# Nanobody substitutions against a Streptomyces PqqD family chaperone

A tryptophan, set between a tyrosine and a cysteine on a β-strand, is the most distinctive residue of this site. The target is a lasso peptide biosynthesis chaperone of the PqqD family from Streptomyces, possibly a single domain of it.

Target sequence: MSLVLSPGILTTGTGTDMILLDERRGRYWCLNTTATLTLRALLGGATPERAVLILIQRYPEISAQRAEHDVTALLESLCTARLVTQT

Starting nanobody: QVQLVESGGGLVQAGGSLRLSCAASGATSSIPVMTWFRQAPGKEREFVAAVIIRSGSTTYLPSVKGRFTISRDNAKNTVYLQMSSLKPEDTAVYYCGGTKRSGSPFGAEPDYWGQGTQVTVSS

Predicted starting complex, target first:
């Protein structure tokens, strides 16, 4: 399973922040630092399980359970908003 | 609470330039993204440009890319939209928007809006 940006979705930002823009609808979405790290990992080919490990390695204060929840919730929100698609 | 005040609109001939300003006041440290939107008569409000305040990263509506530049002056809590090579279809009320940081990892749409400034481009 891999994740790609949906057609018409542009991104901008750095390694710690990101904006997703749906240019056809004029809507944008901003991600916080952990969501940015998570999405960049997933777009780079990481599995959700790998993204959880990346999160807890970078932010040791986050429990594995919280990181799993946050990765799952982010993925669900991105798909619901049609910003990404799974291949 | 954040207040946004736009200025710099006016009447300009096609091919001309204008610089819009958006001055932010109040709890501005909680606003990671500032935007410009516009609304022409009879049309829905459309995104024009955004800047991430901390990094300076920008994005633009494709039809204005290369003609408009969004920039920031963090010391003045002000965001600018430099508009050049203006066309009659750029005529609209331009609105400044600000998105506040929330507890959610994922946010959308400005939380704060200014009252707008009219830009009219004559042929």
């Amino acid at each position: 399973m891999s994740l790609v940006l949906s057609p018409g979705i542009l991104t901008t930002g750095t390694g710690t922040d990101m904006i997703l823009l749906d240019e056809r609808r004029g809507r944008y979405w901003c991600l916080n630092t952990t969501a940015t790290l998570t999405l960049r990992a997933l777009l780079g080919g990481a599995t959700p399980e790998r993204a959880v490990l990346i999160l807890i390695q970078r932010y040791p204060e986050i429990s594995a359970q919280r990181a799993e929840h946050d990765v799952t919730a982010l993925l669900e929100s991105l798909c619901t908003a049609r910003l990404v698609t799974q291949t | 609470q954040v207040q946004l005040v736009e200025s710099g609109g006016g009447l300009v001939q096609a091919g001309g330039s204008l610089r819009l300003s958006c001055a932010a006041s109040g709890a501005t440290s909680s606003i990671p993204v500032m935007t410009w939107f516009r609304q022409a008569p009879g049309k829905e409000r459309e995104f024009v440009a955004a800047v991430i305040i901390r990094s300076g990263s920008t994005t633009y509506l494709p039809s204005v890319k290369g003609r408009f530049t969004i920039s920031r002056d963090n010391a003045k809590n002000t965001v600018y939209l430099q508009m050049s090579s203006l066309k009659p279809e750029d005529t609209a009320v331009y609105y400044c928007g600000g998105t506040k940081r929330s507890g959610s990892p994922f946010g959308a749409e400005p939380d704060y809006w200014g009252q707008g400034t009219q830009v009219t481009v004559s042929s």

Every complex here is a prediction, and effects on binding are computed from those models, not measured. Numbering is sequential along each chain, not an antibody scheme. Each step changes the nanobody and is compared with the parent sequence, the best design so far.

## p.Phe106Tyr

What does a hydroxyl add to this CDR3 ring? The starting nanobody has no reliable placement on the target, so Phe106 has no known partners. Predicted binding is about the same. Tyr106 only grazes target Tyr28 and Trp29, and the parent sequence stays.

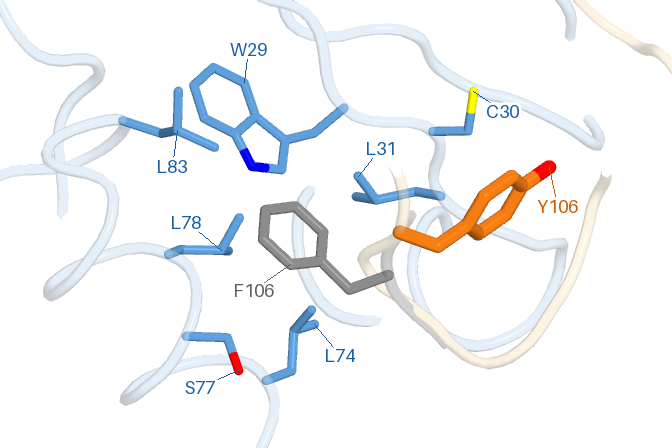
p.Phe106Tyr near target Trp29, Leu31 and Leu78, with the old side chain gray, the new one orange and target residues blue. These views use one predicted model apiece and draw its polar contacts as dashes; the text goes by what most predictions agree on, which may be fewer bonds.

## p.Thr58Arg + p.Pro105Ala

How does a CDR2 charge combine with a looser CDR3? Neither original residue has dependable contacts. The pair is expected to make little difference and is not kept. Arg58 makes a backbone hydrogen bond with target Thr12, while Ala105 finds no lasting partner.

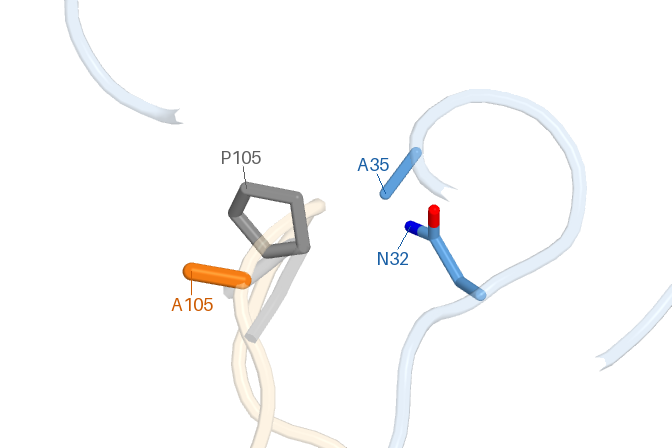
p.Pro105Ala near target Asn32 and Ala35.

## p.Arg54Phe + p.Thr99Val

What happens when two polar residues turn hydrophobic? Arg54 in CDR2 and Thr99 in CDR3 have no established partners. The combination is expected to hurt and is dropped. Docking remains uncertain, so contacts cannot say why.

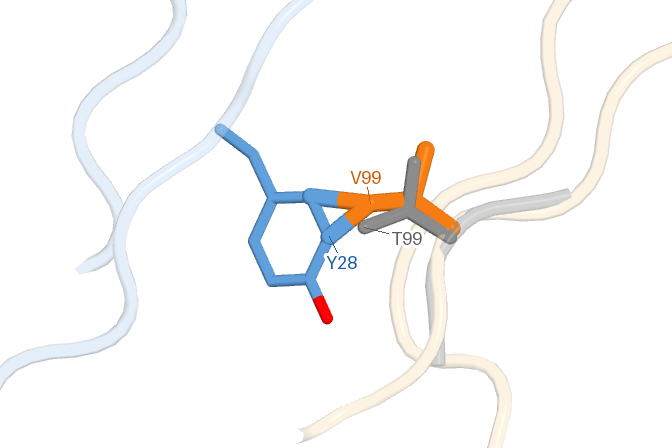
p.Thr99Val near target Tyr28, with the old binder overlaid on the new pose.

## p.Thr99Val

And what does valine do alone? It exchanges the hydroxyl of the still unplaced Thr99 for a methyl. This is predicted to weaken binding and is discarded. No reliable pose emerges, but this substitution could account for the previous step's loss.

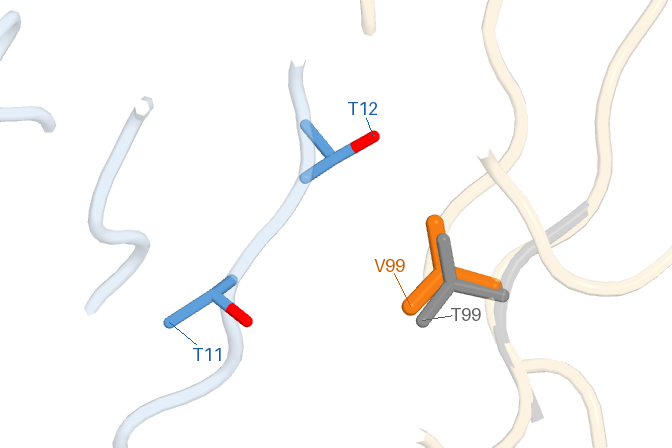
p.Thr99Val near target Thr11 and Thr12, with the old binder overlaid on the new pose.

## p.Ser104Ala + p.Pro105Asp

How does CDR3 take an alanine and an acid? The contacts of Ser104 and Pro105 are unknown. Expected binding hardly moves and the complex remains unresolved, so neither is retained.

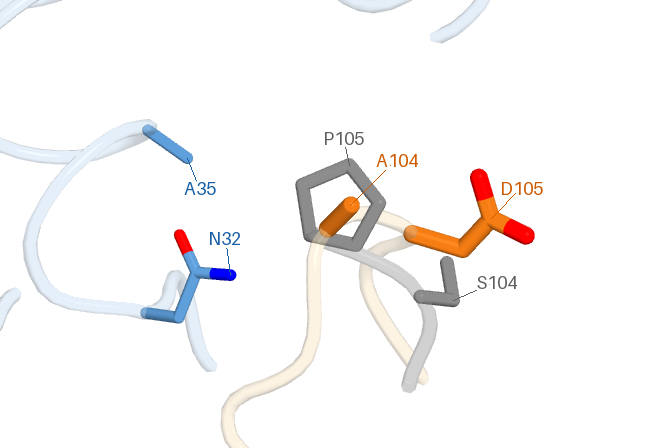
p.Ser104Ala + p.Pro105Asp near target Asn32 and Ala35.

## p.Pro105Arg

What about a positive charge there? Pro105 still has no defined partner. The predicted effect is again neutral, with no trustworthy pose, and proline stays.

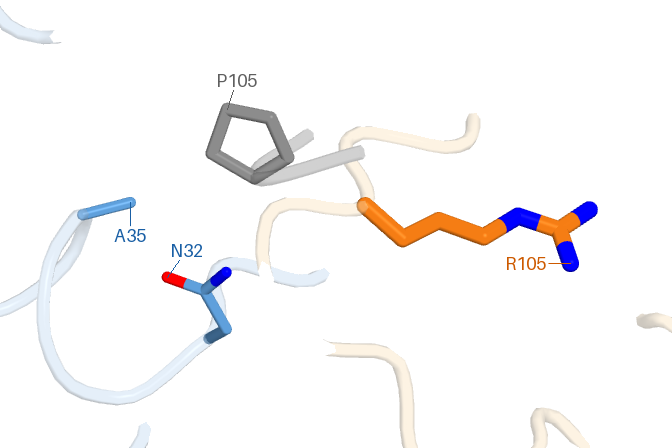
p.Pro105Arg near target Asn32 and Ala35.

## p.Ile52Asn + p.Ser57Asn

What do two amides do in CDR2? Neither Ile52 nor Ser57 can be placed against the target. Together the substitutions are expected to hurt and are set aside. Losing a hydrophobic side chain may matter, but no dependable model shows it.

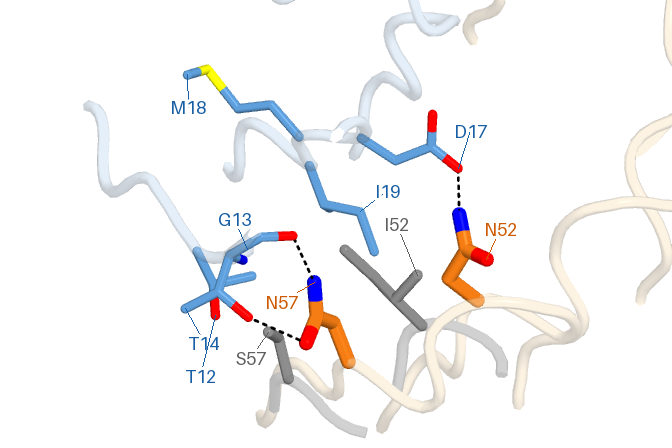
p.Ile52Asn + p.Ser57Asn near target Asp17, Met18 and Ile19.

## p.Pro110Ser

What follows from removing a proline late in CDR3? Pro110 has no assigned contacts. Serine is predicted to weaken binding and is not adopted. Added loop flexibility is a possible cause, though the pose stays uncertain.

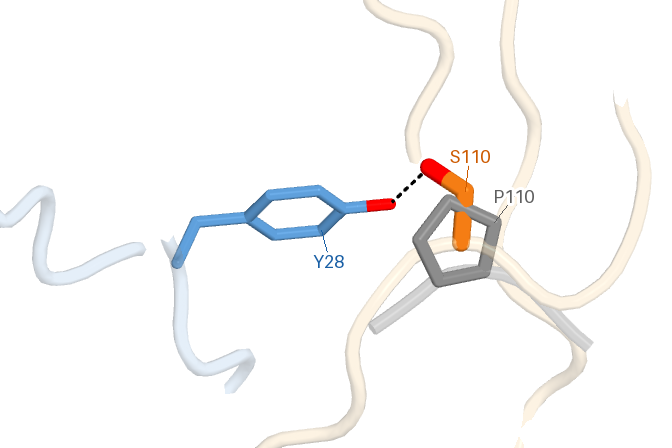
p.Pro110Ser near target Tyr28.

## p.Thr35Trp

How does a large ring fare at the end of CDR1? Binder Thr35 has no known partner yet. Tryptophan is expected to hurt, so threonine remains. Crowding is plausible, but there are no reliable contacts to confirm it.

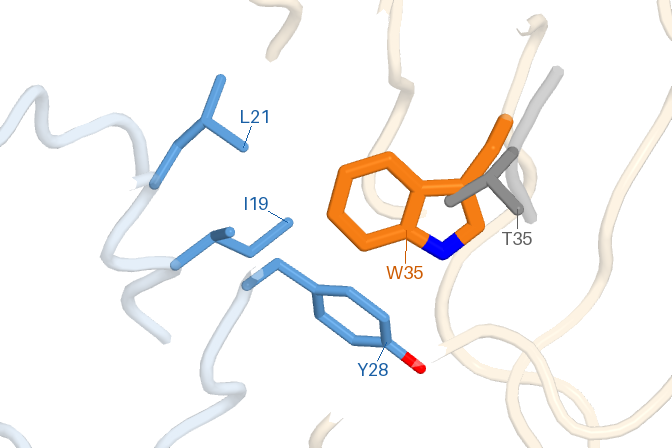
p.Thr35Trp near target Ile19, Leu21 and Tyr28.

## p.Ile52Arg + p.Pro110Trp

What about larger residues at these two positions? Ile52 and Pro110 remain unplaced. The prediction is weaker binding, and both are discarded. The complex is too uncertain to explain the loss.

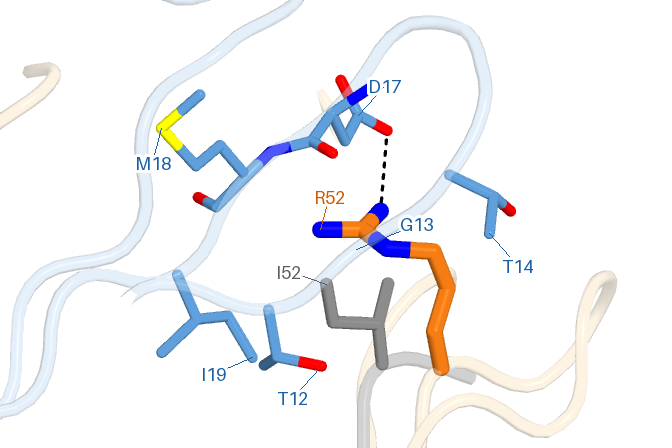
p.Ile52Arg near target Asp17, Met18 and Ile19.

## p.Ala108Ile + p.Glu109Arg

What comes of added bulk and a reversed charge in CDR3? Ala108 and Glu109 have no established contacts. This pair is expected to hurt and is dropped. With docking unresolved, the cause is unknown.

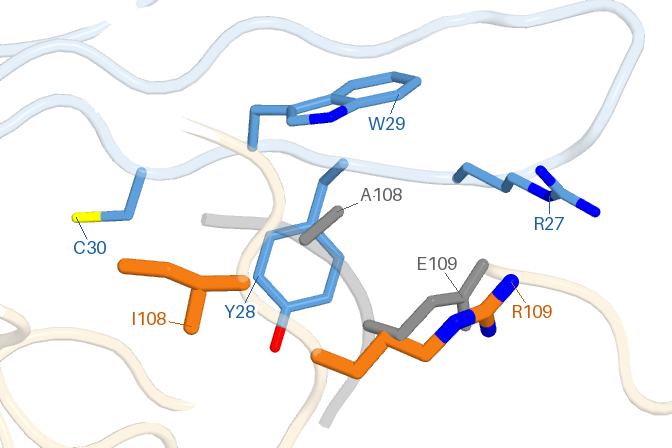
p.Ala108Ile + p.Glu109Arg near target Arg27, Tyr28 and Trp29.

## p.Thr58Ala + p.Gly107Thr

What if CDR2 loses a threonine and CDR3 gains one? Neither Thr58 nor Gly107 has a dependable partner. The pair is predicted to strengthen binding greatly and becomes the parent sequence.

Thr107 forms a main-chain hydrogen bond with the backbone of target Cys30, while Ala58 just brushes target Thr12. Replacing flexible glycine with a β-branched residue may help CDR3 lie along the target strand, although neither substitution is tested alone.

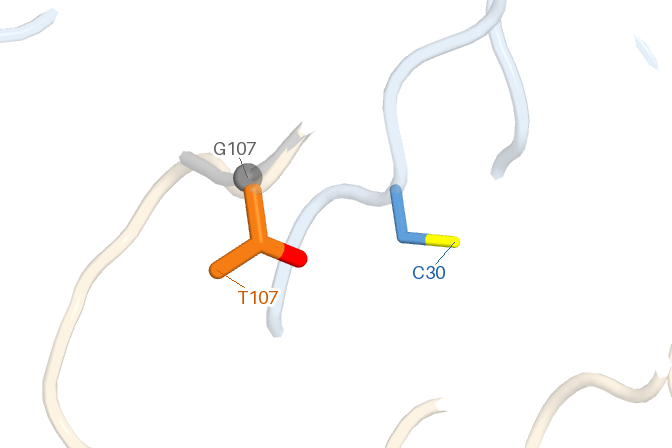
p.Gly107Thr beside target Cys30.

## p.Ser104Leu + p.Thr107Val

How does CDR3 respond to losing two hydroxyls? Ser104 has a backbone hydrogen bond with target Asn32, and Thr107 pairs with target Cys30. The change is expected to hurt and is not kept.

Leu104 retains its bond, but Val107 only skims the strand. Binder Thr99 trades packing on target Cys30 for a hydrogen bond to target Tyr28. Binder Arg101 loses its salt bridge with target Asp17, and binder Phe106 leaves target Leu78. The loop seems to shift, and either substitution could be responsible.

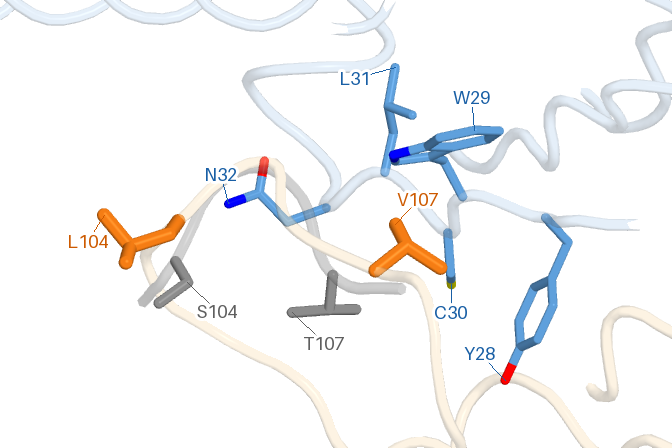
p.Ser104Leu + p.Thr107Val along target Tyr28 to Asn32.

## p.Pro105Arg

What does this arginine do in the current parent sequence? Pro105 now pairs backbone to backbone with target Asn32. This time the substitution is predicted to weaken binding sharply, and proline stays.

Arg105 keeps that bond, packs against target Asn32 and Asp70, and forms a salt bridge with the latter, while binder Phe106 loses target Ala81. Proline's rigidity may be worth more than the added contacts. The earlier neutral result perhaps reflects having no settled interface to disturb.

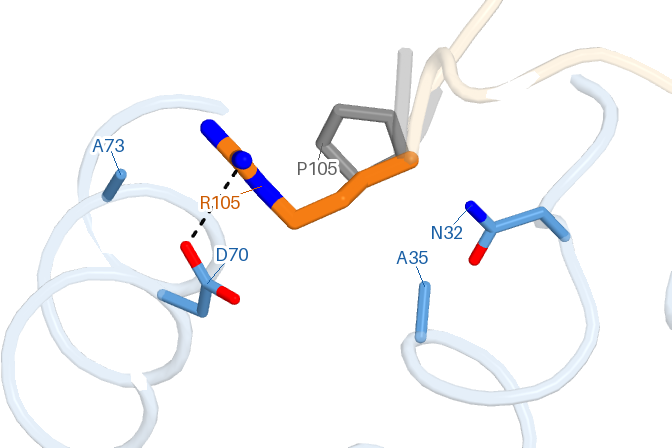
p.Pro105Arg near target Asn32 and Asp70.

## p.Pro32Tyr

What does an aromatic ring do in CDR1? Binder Pro32 scarcely reaches target Asp17. Tyrosine is expected to help and joins the parent sequence.

It lies against target Asp17, Cys30, Leu31 and Asn32, while binder Phe106 exchanges target Ala81 for Leu74. The ring probably covers surface between the target's loop and strand that proline is too short to reach.

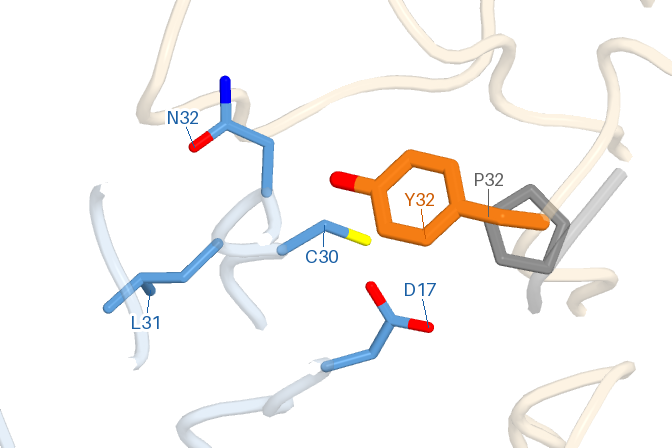
p.Pro32Tyr near target Asp17, Cys30, Leu31 and Asn32.

## p.Thr99Phe + p.Phe106Met

What if CDR3 gains a ring at one position and loses one at another? Thr99 rests on target Cys30, and Phe106 fills a patch of target Trp29, Leu31, Leu74, Ser77, Leu78 and Leu83. Binding is predicted to weaken, so neither is kept.

Met106 touches the same residues, Phe99 adds target Tyr28, and binder Ala108 moves from target Trp29 to Tyr28. These contacts do not clearly explain the loss, though the earlier valine result also suggests that position 99 prefers threonine.

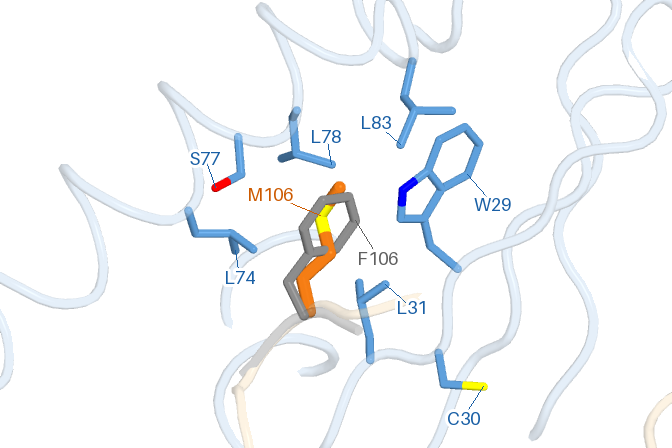
p.Phe106Met among target Trp29, Leu31, Leu74, Leu78 and Leu83.

## p.Val33Met + p.Thr59Tyr

How do larger side chains fare around target Ile19? Both originals pack there, with CDR1 Val33 also touching target Cys30 and CDR2 Thr59 touching target Thr12. The pair is expected to hurt badly and is discarded.

Met33 swaps target Ile19 for Tyr28, Tyr59 adds target Gly13, and binder Phe47 gains a backbone bond with target Gly26. However, binder Tyr32 and Ile52 both lose target Asp17, and Ile52 also loses target Ile19. The combined bulk probably displaces the nanobody.

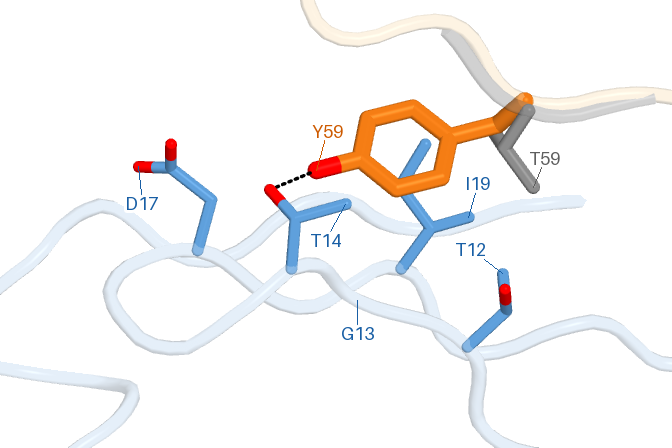
p.Thr59Tyr near target Thr12, Gly13 and Ile19, with the old binder overlaid on the new pose.

## p.Ile52Leu + p.Phe106Leu

What does leucine do at two packing positions? Ile52 contacts target Asp17, Met18 and Ile19, while Phe106 occupies the patch beside target Trp29. The pair is predicted to strengthen binding and is carried forward.

Leu52 keeps the same partners, Leu106 keeps all but target Leu74, and framework Leu61 of the binder now meets target Gly26. A better fit of shapes is plausible, but the credit cannot be divided.

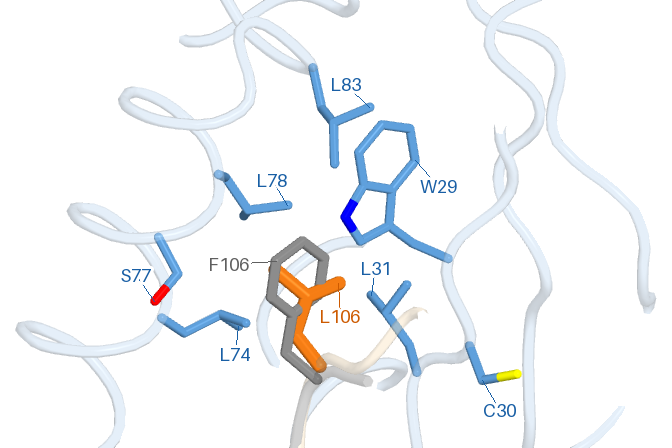
p.Phe106Leu among target Trp29, Leu31, Leu78 and Leu83.

## What does this target want from a binder?

The best design carries p.Pro32Tyr + p.Ile52Leu + p.Thr58Ala + p.Phe106Leu + p.Gly107Thr. Its interface is confidently modelled, and it is predicted to bind far better than the start.

Final nanobody: QVQLVESGGGLVQAGGSLRLSCAASGATSSIYVMTWFRQAPGKEREFVAAVLIRSGSATYLPSVKGRFTISRDNAKNTVYLQMSSLKPEDTAVYYCGGTKRSGSPLTAEPDYWGQGTQVTVSS

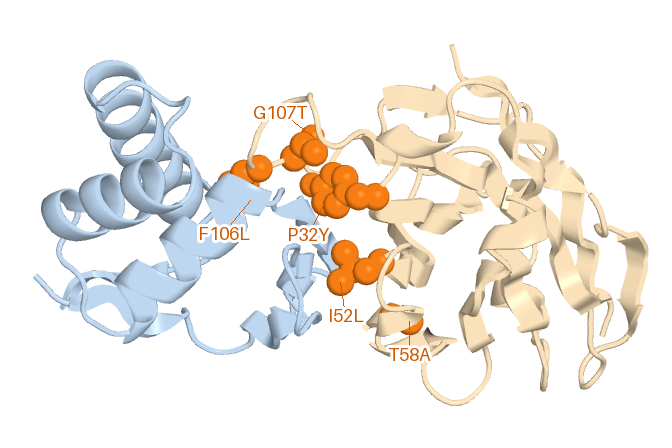
The final complex, with the target pale blue, the binder pale orange and side chains that differ from the start as orange spheres.

The predictions favor a CDR3 that pairs with the target's backbone, through Pro105 at Asn32 and Thr107 at Cys30. Between them, binder position 106 suits a hydrophobic residue such as leucine, facing target Trp29, Leu31, Leu78 and Leu83.

They also favor an aromatic at binder position 32, where tyrosine packs and hydrogen-bonds to the backbone of target Asn32. Modestly sized binder residues, Val33, Leu52 and Thr59, surround target Ile19, while binder Thr35, Phe37 and Phe47 cover target Tyr28. Binder Arg101 supplies a salt bridge to target Asp17, and binder Arg54 a hydrogen bond to target Thr16.

The models argue against replacing binder Thr99 or Pro110, tryptophan at position 35, arginine at 105 and enlarging 33 and 59 together. Here, extra contacts seem to count for little when they disturb the existing fit.